The target was a DUF6894 domain-containing protein from Methylobacterium. Its site combined a helical face with neighbouring strands and loops, mixing hydrophobic side chains with charges of both signs. The binder was a nanobody, numbered sequentially along its chain rather than by an antibody scheme.

Target sequence: MPRYFIDLHDGSQPIHDEVGFDLPDLPAARAKVTRIMSAIARDMLPDVERQDYVACVRDGVGKVVYRARLSLAAEMVE

Starting nanobody: QVQLVESGGGLVQAEGSLRLSCLVSGDVHLVLFIGWYRQAPGKQREFVARISFSGTLNYADSVRGRFTISKDNSKKTLYLQMGSLQPEDTAVYYCRLVIDLDYWGQGTQVTVSS

This is the structural model for those sequences.
Amino acid sequence: MPRYFIDLHDGSQPIHDEVGFDLPDLPAARAKVTRIMSAIARDMLPDVERQDYVACVRDGVGKVVYRARLSLAAEMVE
Amino acid sequence: QVQLVESGGGLVQAEGSLRLSCLVSGDVHLVLFIGWYRQAPGKQREFVARISFSGTLNYADSVRGRFTISKDNSKKTLYLQMGSLQPEDTAVYYCRLVIDLDYWGQGTQVTVSS
């Protein structure tokens, strides 16, 4: 089973995934990133201003093969 | 298999302090959030405090300045230091861990007497 590594960024210190996940193919890795991004979006606090999250999928040889961004931009309107 | 076990609850006088612990066991990497929620009798479970994967701390307004969340990765333990406790803080306190699924502990009872 191939191994994929999922790195996360939120604009501060990133997590580098040194352990990885055994996933059958790239579509499975993309589905896992979608679940991660969905979990982040669900748990955004009502007054959170920080709004950019990036996930990068690396394959077993270290090549980035997929990237996803979750962004929210919000402002008070006078 | 991820398991969360809370401890440190109990009965305390108003203005008192308690420290809750949450022991994390199992194979855990890429934690998105780890934190505390609470549920008072007859109320919905509410957010208390959390630590994000990047180390950002967030607190509910009702506890900001009184509670401090922290973790010790070497002991796989999350803490909640609760100070200046009031009767309104009486609740069952739950540890929560988010990877891409939710994991919850069994809860620990905190009772603040007036």

Every structure and change in binding was computed, not measured. Each candidate was built on, and compared with, the best design so far, called the parent sequence. Edits always refer to the nanobody.

## Candidate 1: position 30

Checked in silico, leucine 30 to isoleucine looked like a downgrade. In CDR1, Leu30 had nestled against the target's Ile6, Leu8 and Phe21, whereas isoleucine reached only Phe21. The two are equally hydrophobic, so the earlier branch point of isoleucine probably fitted this patch less well.

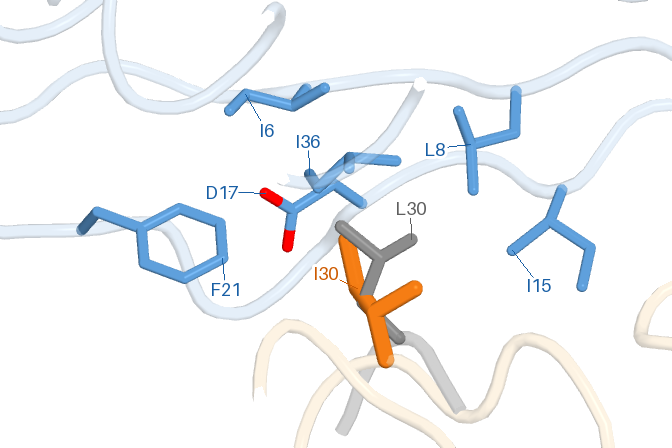
Leucine 30 to isoleucine near the target's Ile6, Leu8 and Phe21, with the old side chain gray, the new one orange and target residues blue. Only one of the repeated predictions is pictured each time, with dashes for its possible hydrogen bonds; the discussion ignores those that don't recur across predictions.

## Candidate 2: positions 29, 33 and 50

With histidine 29 to leucine, phenylalanine 33 to asparagine and arginine 50 to valine, the predicted hold was far weaker. In CDR1, His29 had hydrogen-bonded to the target's Asp17 and Gly20 backbone, and Phe33 had rested against its Ile40 and Asp43. In CDR2, Arg50 had bonded to the target's Asp43 backbone. No reliable arrangement of the complex emerged, and no single edit could be blamed.

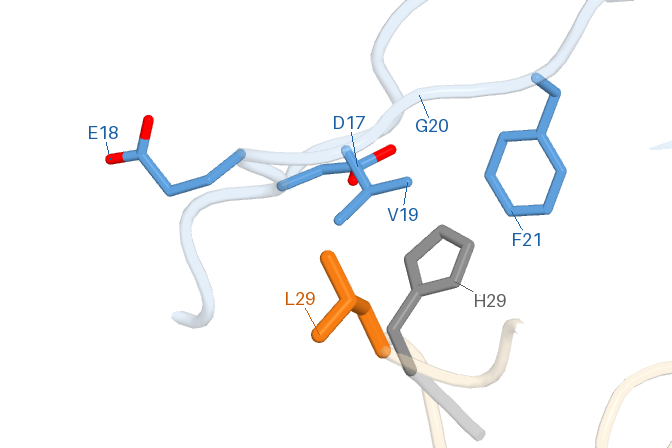
Histidine 29 to leucine near the target's Asp17, Val19, Gly20 and Phe21.

## Candidate 3: position 101

For leucine 101 to aspartate, the computed verdict was favorable, and the edit entered the parent sequence. Neither residue touched the target consistently from this CDR3 position, so contacts did not explain the gain. A negative charge may have suited the basic residues of the target's helix.

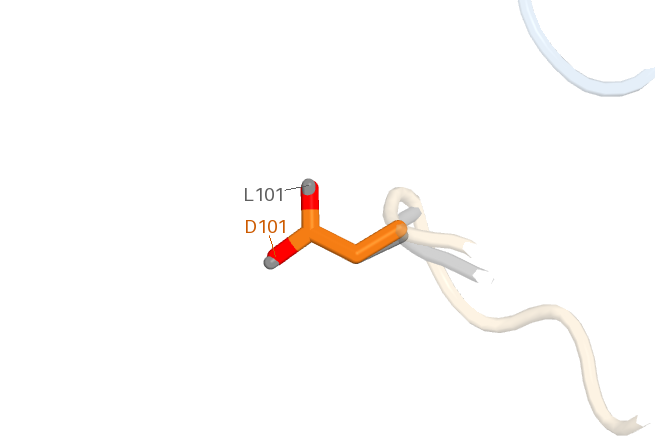
Leucine 101 to aspartate, with no target residue close enough to draw.

## Candidate 4: positions 30, 32 and 50

For leucine 30 to phenylalanine, leucine 32 to phenylalanine and arginine 50 to proline, expected binding was far below the parent's. The leucines had covered hydrophobic target residues, with Leu32 of CDR1 against Ile36 and Ile40. The variant could not be placed with confidence. Crowding by the rings or loss of the Arg50 hydrogen bond might have contributed, but the effects were inseparable.

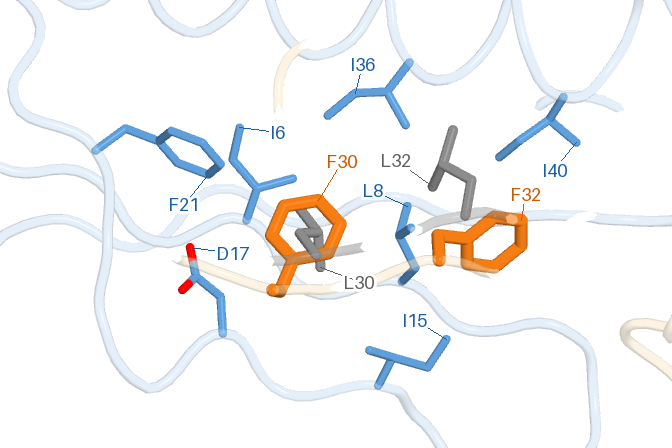
Leucines 30 and 32 to phenylalanine near the target's Ile6, Leu8, Phe21, Ile36 and Ile40.

## Candidate 5: positions 50, 53 and 54

With arginine 50 to serine, phenylalanine 53 to isoleucine and serine 54 to valine, the modelled grip was much worse. Phe53 had lain against the target's Leu8, His9, Asp10, Ile15 and Tyr53, while Ser54 had hydrogen-bonded to its Asp10. Together these CDR2 edits removed a charge, a ring and a hydrogen-bonding position, and no dependable complex was found.

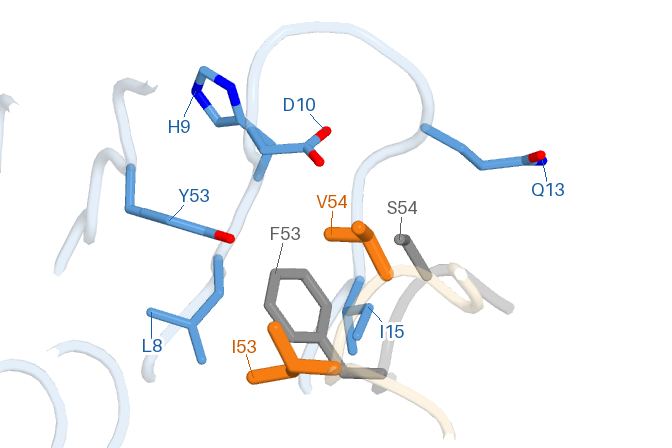
Phenylalanine 53 to isoleucine and serine 54 to valine near the target's Leu8, Asp10, Ile15 and Tyr53.

## Candidate 6: position 99

Isoleucine 99 to threonine looked like an upgrade in silico and was carried forward. In CDR3, isoleucine had only grazed the target's Ile36, and threonine only grazed its Ala39. The neighbouring nanobody residue Asp100, however, gained a backbone hydrogen bond to the target's Arg35. The benefit was probably indirect, through how the loop sat.

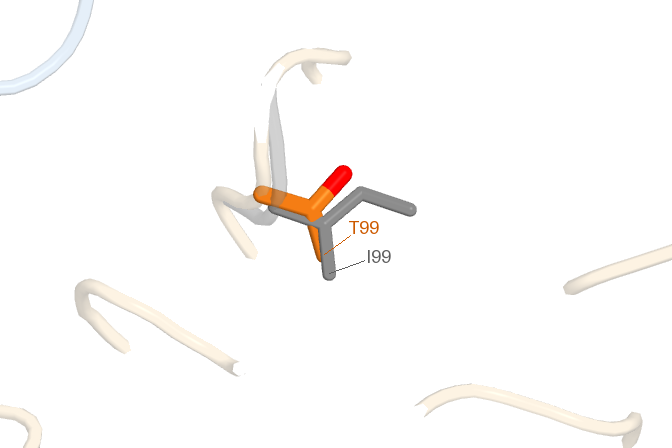
Isoleucine 99 to threonine, with no target residue near enough to show.

## Candidate 7: position 53

In the phenylalanine 53 to glycine variant, the predicted hold was weaker. The ring's broad contact shrank to a faint touch on the target's Ile15. The nanobody's Leu30 and Leu32 also lost the target's Leu8 and Ile40, respectively. A new hydrogen bond from Ser54 to the target's Ser12 apparently could not compensate.

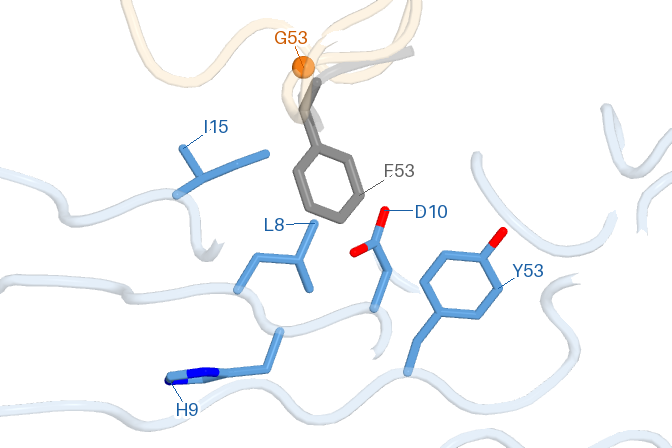
Phenylalanine 53 to glycine near the target's Leu8, His9, Asp10, Ile15 and Tyr53.

## Candidate 8: position 54

The computed verdict on serine 54 to threonine was unfavorable. Threonine kept the hydrogen bond to the target's Asp10 and also pressed against that residue. No lost contact explained the decline, though the extra methyl group may have sat awkwardly beside the carboxylate.

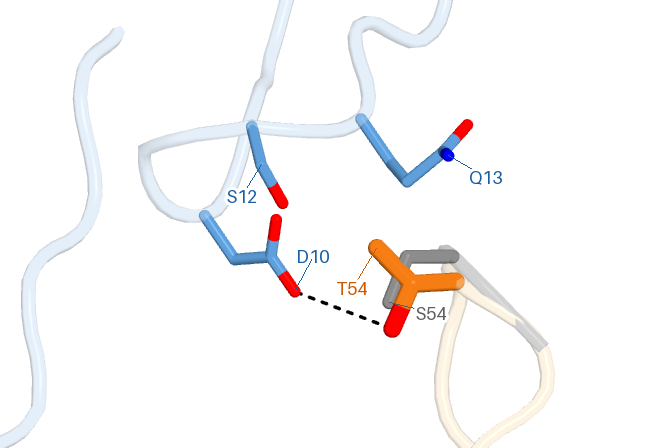
Serine 54 to threonine near the target's Asp10, Ser12 and Gln13.

## Candidate 9: positions 30, 56 and 58

For leucine 30 to tyrosine, threonine 56 to asparagine and asparagine 58 to histidine, expected binding was on par with the parent's, and the edits were not kept. Tyr30 hydrogen-bonded to the target's Ile6 backbone and, while losing Leu8, added Ile15, Asp17 and Ile36. In CDR2, position 56 stayed peripheral and position 58 stayed against the target's Leu45. Meanwhile, the nanobody's His29 lost its bond to the Gly20 backbone and its Asp102 lost a salt bridge to Arg42, perhaps cancelling any gain.

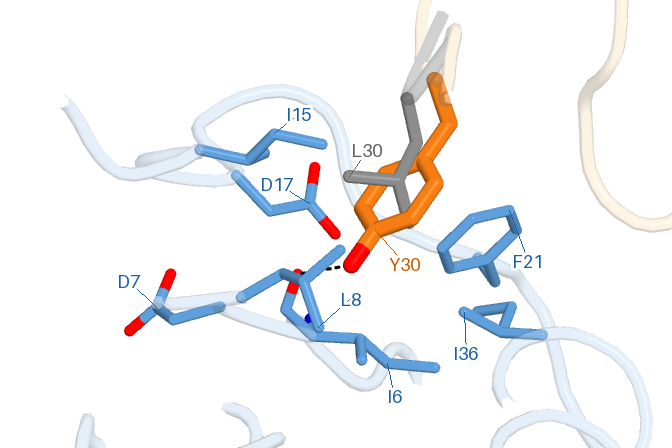
Leucine 30 to tyrosine near the target's Ile6, Ile15, Asp17, Phe21 and Ile36.

## Candidate 10: position 32

With leucine 32 to serine, the modelled grip was far worse. Leucine had sat snugly against the target's Ile36 and Ile40, which serine hardly reached. A small polar side chain probably left this hydrophobic part of the helix poorly covered.

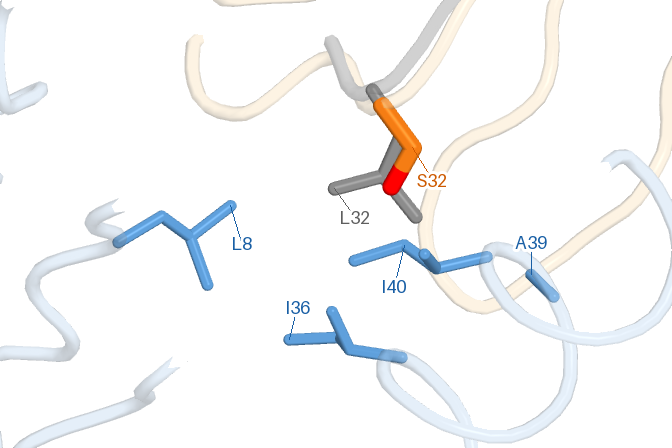
Leucine 32 to serine near the target's Leu8, Ile36, Ala39 and Ile40.

## Candidate 11: position 99

In silico, threonine 99 to proline looked like a major downgrade. The position itself lost only a glancing contact with the target's Ala39. However, the target's Arg35 lost both the backbone hydrogen bond from Asp100 and a salt bridge that Asp101 had by then formed, and Leu30 slipped off the target's Ile6. Proline restricts the backbone and probably distorted CDR3.

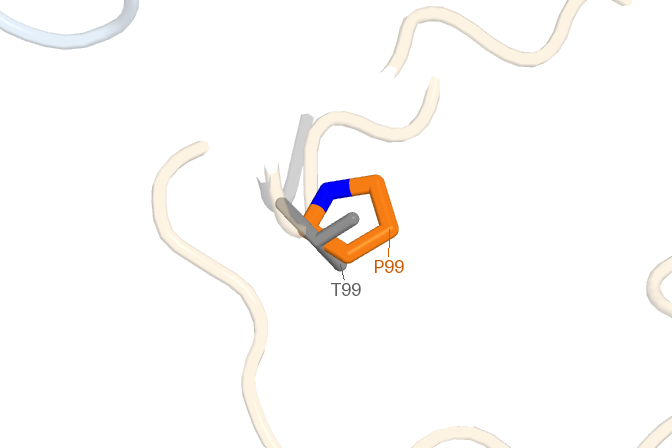
Threonine 99 to proline, with no target residue within drawing range.

## Candidate 12: position 102

In the aspartate 102 to serine variant, the predicted hold was essentially unchanged, and the parent stayed. This CDR3 edit removed the salt bridge to the target's Arg42, and Asp101 lost its own to Arg35. Leu32 also left the target's Ile40, while Ser54 gained a bond to its Ser12. The salt bridges may have been worth little, as is common when water competes for the charges.

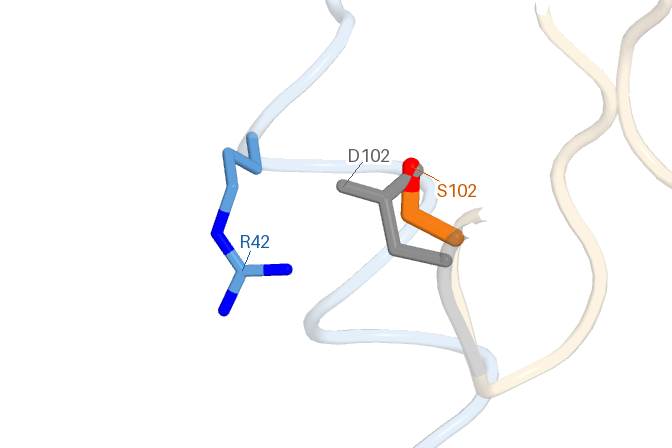
Aspartate 102 to serine beside the target's Arg42.

## Candidate 13: positions 29, 101 and 102

For histidine 29 to proline, aspartate 101 to alanine and aspartate 102 to phenylalanine, the computed verdict was unfavorable. Proline gave up the target's Val19 and Gly20 backbone and merely brushed Phe21. Both aspartates' salt bridges disappeared, although Phe102 leaned against the target's Ala39 and Arg42. The losses presumably outweighed this new contact, but their separate costs were unknown.

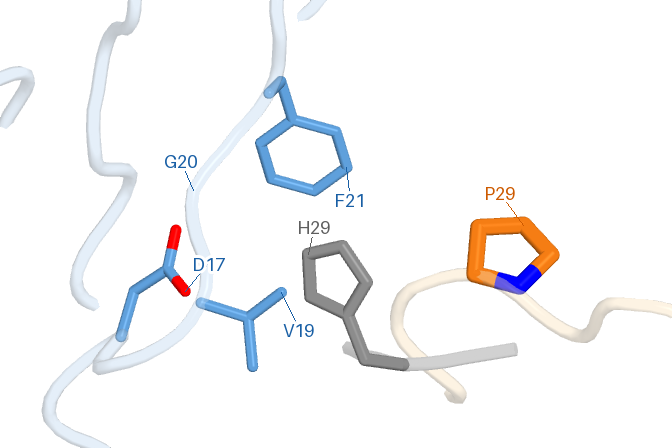
Histidine 29 to proline near the target's Asp17, Val19, Gly20 and Phe21.

## Candidate 14: position 50

For arginine 50 to aspartate, expected binding was weaker than the parent's. Arginine had hydrogen-bonded to the target's Asp43 backbone and lain along Leu45, while aspartate made no lasting contact. It was probably too short, and its carboxylate could not donate a hydrogen bond.

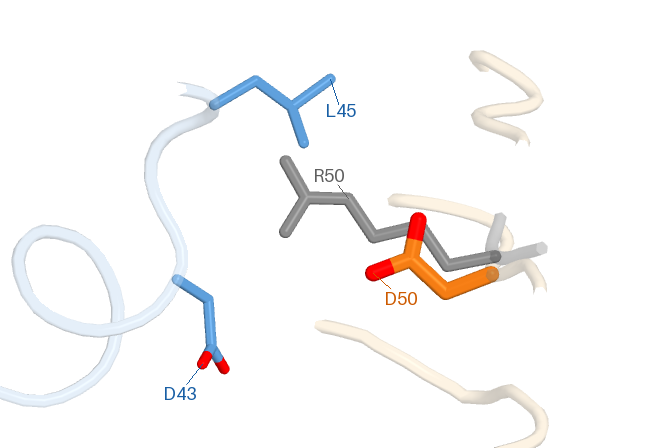
Arginine 50 to aspartate near the target's Asp43 and Leu45.

## Candidate 15: position 53

With phenylalanine 53 to asparagine, the modelled grip was much worse. Of the ring's target partners, only Ile15 remained, and the nanobody's Leu30 lost the target's Leu8. The drop exceeded that with glycine, suggesting that a polar amide in this largely hydrophobic spot added a cost beyond losing the ring.

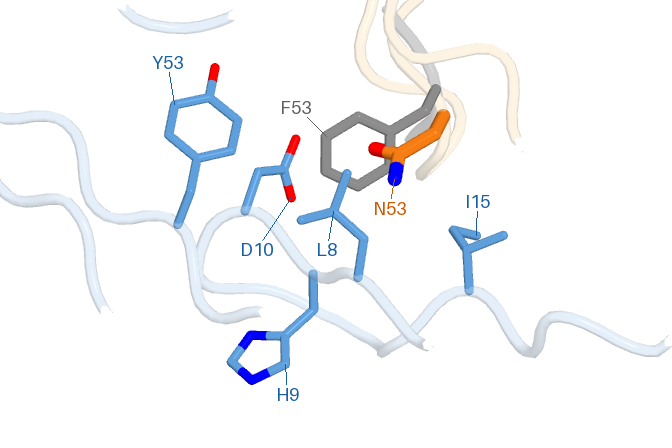
Phenylalanine 53 to asparagine near the target's Leu8, Ile15 and Tyr53.

## Candidate 16: position 50

Checked in silico, arginine 50 to glycine looked like a large downgrade. The contacts with the target's Asp43 and Leu45 vanished, and the nanobody's Leu32, Phe33 and Asp100 lost the target's Ile40, Asp43 and Ile36, respectively. Since glycine fared worse than aspartate, charge alone seemed an insufficient explanation. Arginine may also have helped seat the nanobody against the helix.

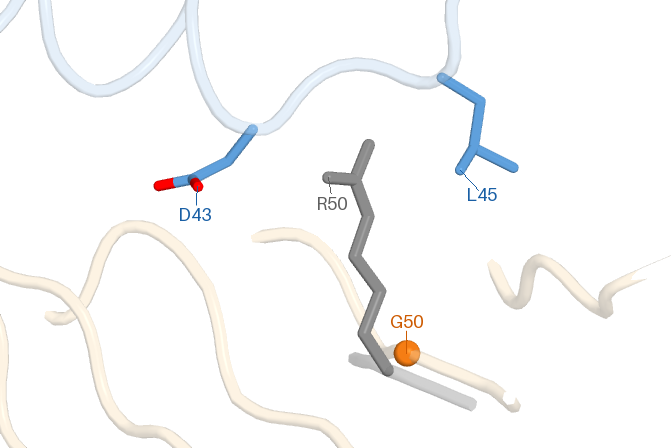
Arginine 50 to glycine near the target's Asp43 and Leu45.

## Candidate 17: positions 28, 101 and 102

With valine 28 to threonine, aspartate 101 to glutamate and aspartate 102 to threonine, the predicted hold was about the same, and the parent was retained. Position 28 in CDR1 stayed clear of the target. The salt bridges from 101 and 102 to the target's Arg35 and Arg42 disappeared, while His29 regained its bond to the target's Asp17. Again, those bridges appeared dispensable.

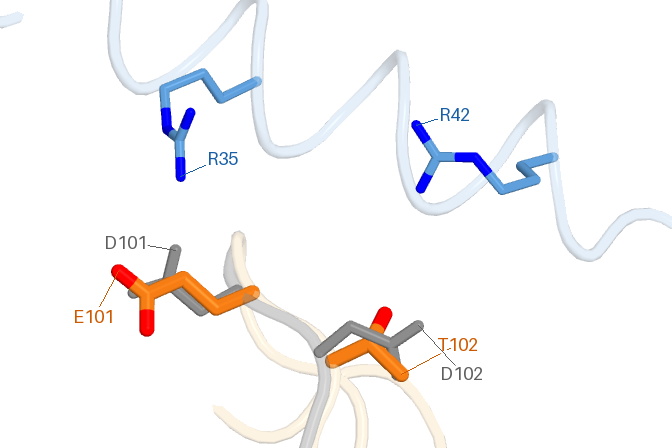
Aspartate 101 to glutamate and aspartate 102 to threonine near the target's Arg35 and Arg42.

## Candidate 18: positions 30, 33 and 58

For leucine 30 to tyrosine, phenylalanine 33 to tyrosine and asparagine 58 to histidine, the computed verdict was favorable, and all three were carried forward. Tyr30 again bonded to the target's Ile6 backbone and spread across Ile15, Asp17, Phe21 and Ile36. Tyr33 kept the target's Asp43 but lost Ile40, and His58 stayed against Leu45. The nanobody's Phe53 added Pro14, and its His29 bonded to Asp17 instead of Gly20. Candidate 9 had shared the edits at 30 and 58 without a net gain, so the combination seemed to matter, and no edit earned sole credit.

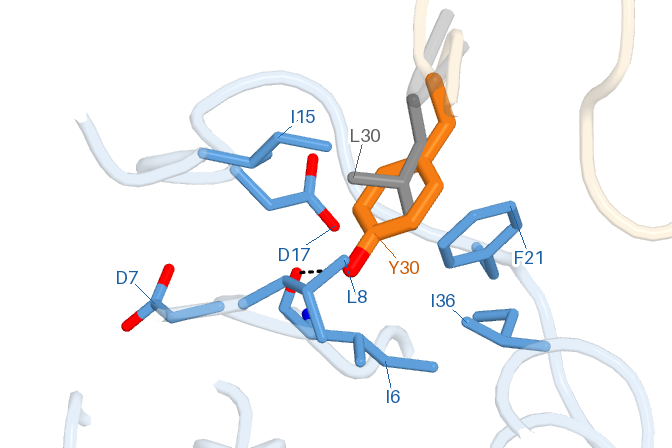
Leucine 30 to tyrosine among the target's Ile6, Ile15, Asp17, Phe21 and Ile36.

## Candidate 19: position 53

For phenylalanine 53 to leucine, expected binding was weaker than the parent's. Leucine kept the target's Leu8 and Ile15 but lost Asp10, Pro14 and Tyr53. The nanobody's His29, Tyr30 and Ser54 also shed contacts. Hydrophobicity alone seemed insufficient without the reach of the flat ring.

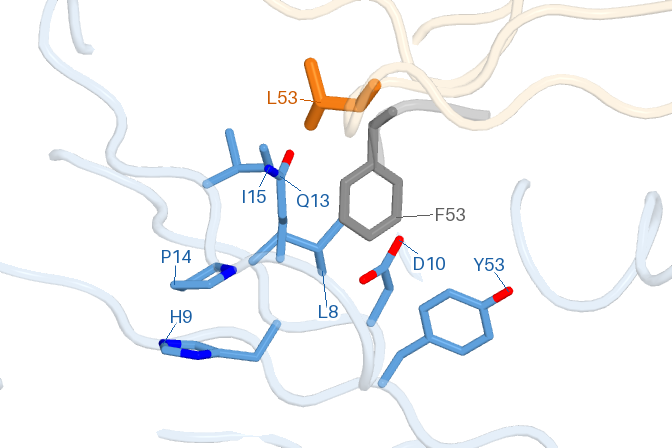
Phenylalanine 53 to leucine near the target's Leu8, Asp10, Pro14, Ile15 and Tyr53.

## What the predictions favored

Candidate 18 was the best design, with a confidently modelled interface and far stronger predicted binding than the start. It carried Tyr30, Tyr33, His58, Thr99 and Asp101.

Final nanobody: QVQLVESGGGLVQAEGSLRLSCLVSGDVHYVLYIGWYRQAPGKQREFVARISFSGTLHYADSVRGRFTISKDNSKKTLYLQMGSLQPEDTAVYYCRLVTDDDYWGQGTQVTVSS

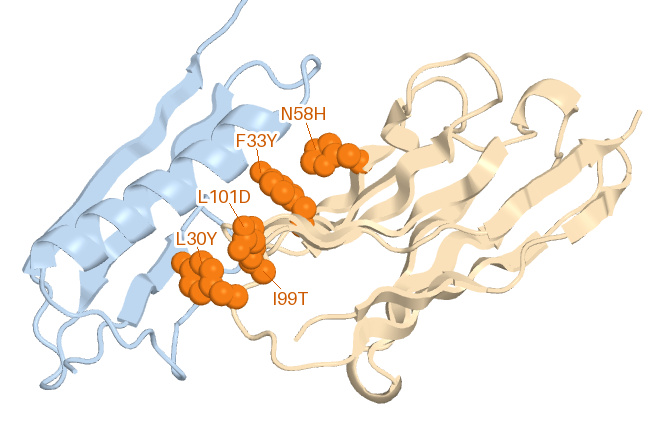
The final complex, with the target pale blue, the nanobody pale orange and side chains that differ from the start as orange spheres.

The predictions favored an aromatic ring at nanobody position 53, against the target's Leu8, Ile15 and Tyr53, and leucine at 32, against its Ile36 and Ile40. They favored the long, hydrogen-bond-donating arginine at 50, reaching the target's Asp43 backbone and Leu45, and a small serine at 54 for its Asp10. Tyrosine at 30 combined broad contact with a backbone hydrogen bond, but came out ahead only alongside Tyr33 and His58.

In CDR3, the models favored threonine at 99 and aspartate at 101, flanking Asp100, which paired with the target's Lys32 and Arg35 but was never edited. Position 102 tolerated small polar residues. The changes to avoid, by these predictions, were shrinking the side chains at 32, 50 or 53, placing isoleucine at 30 or threonine at 54, and putting proline at 99.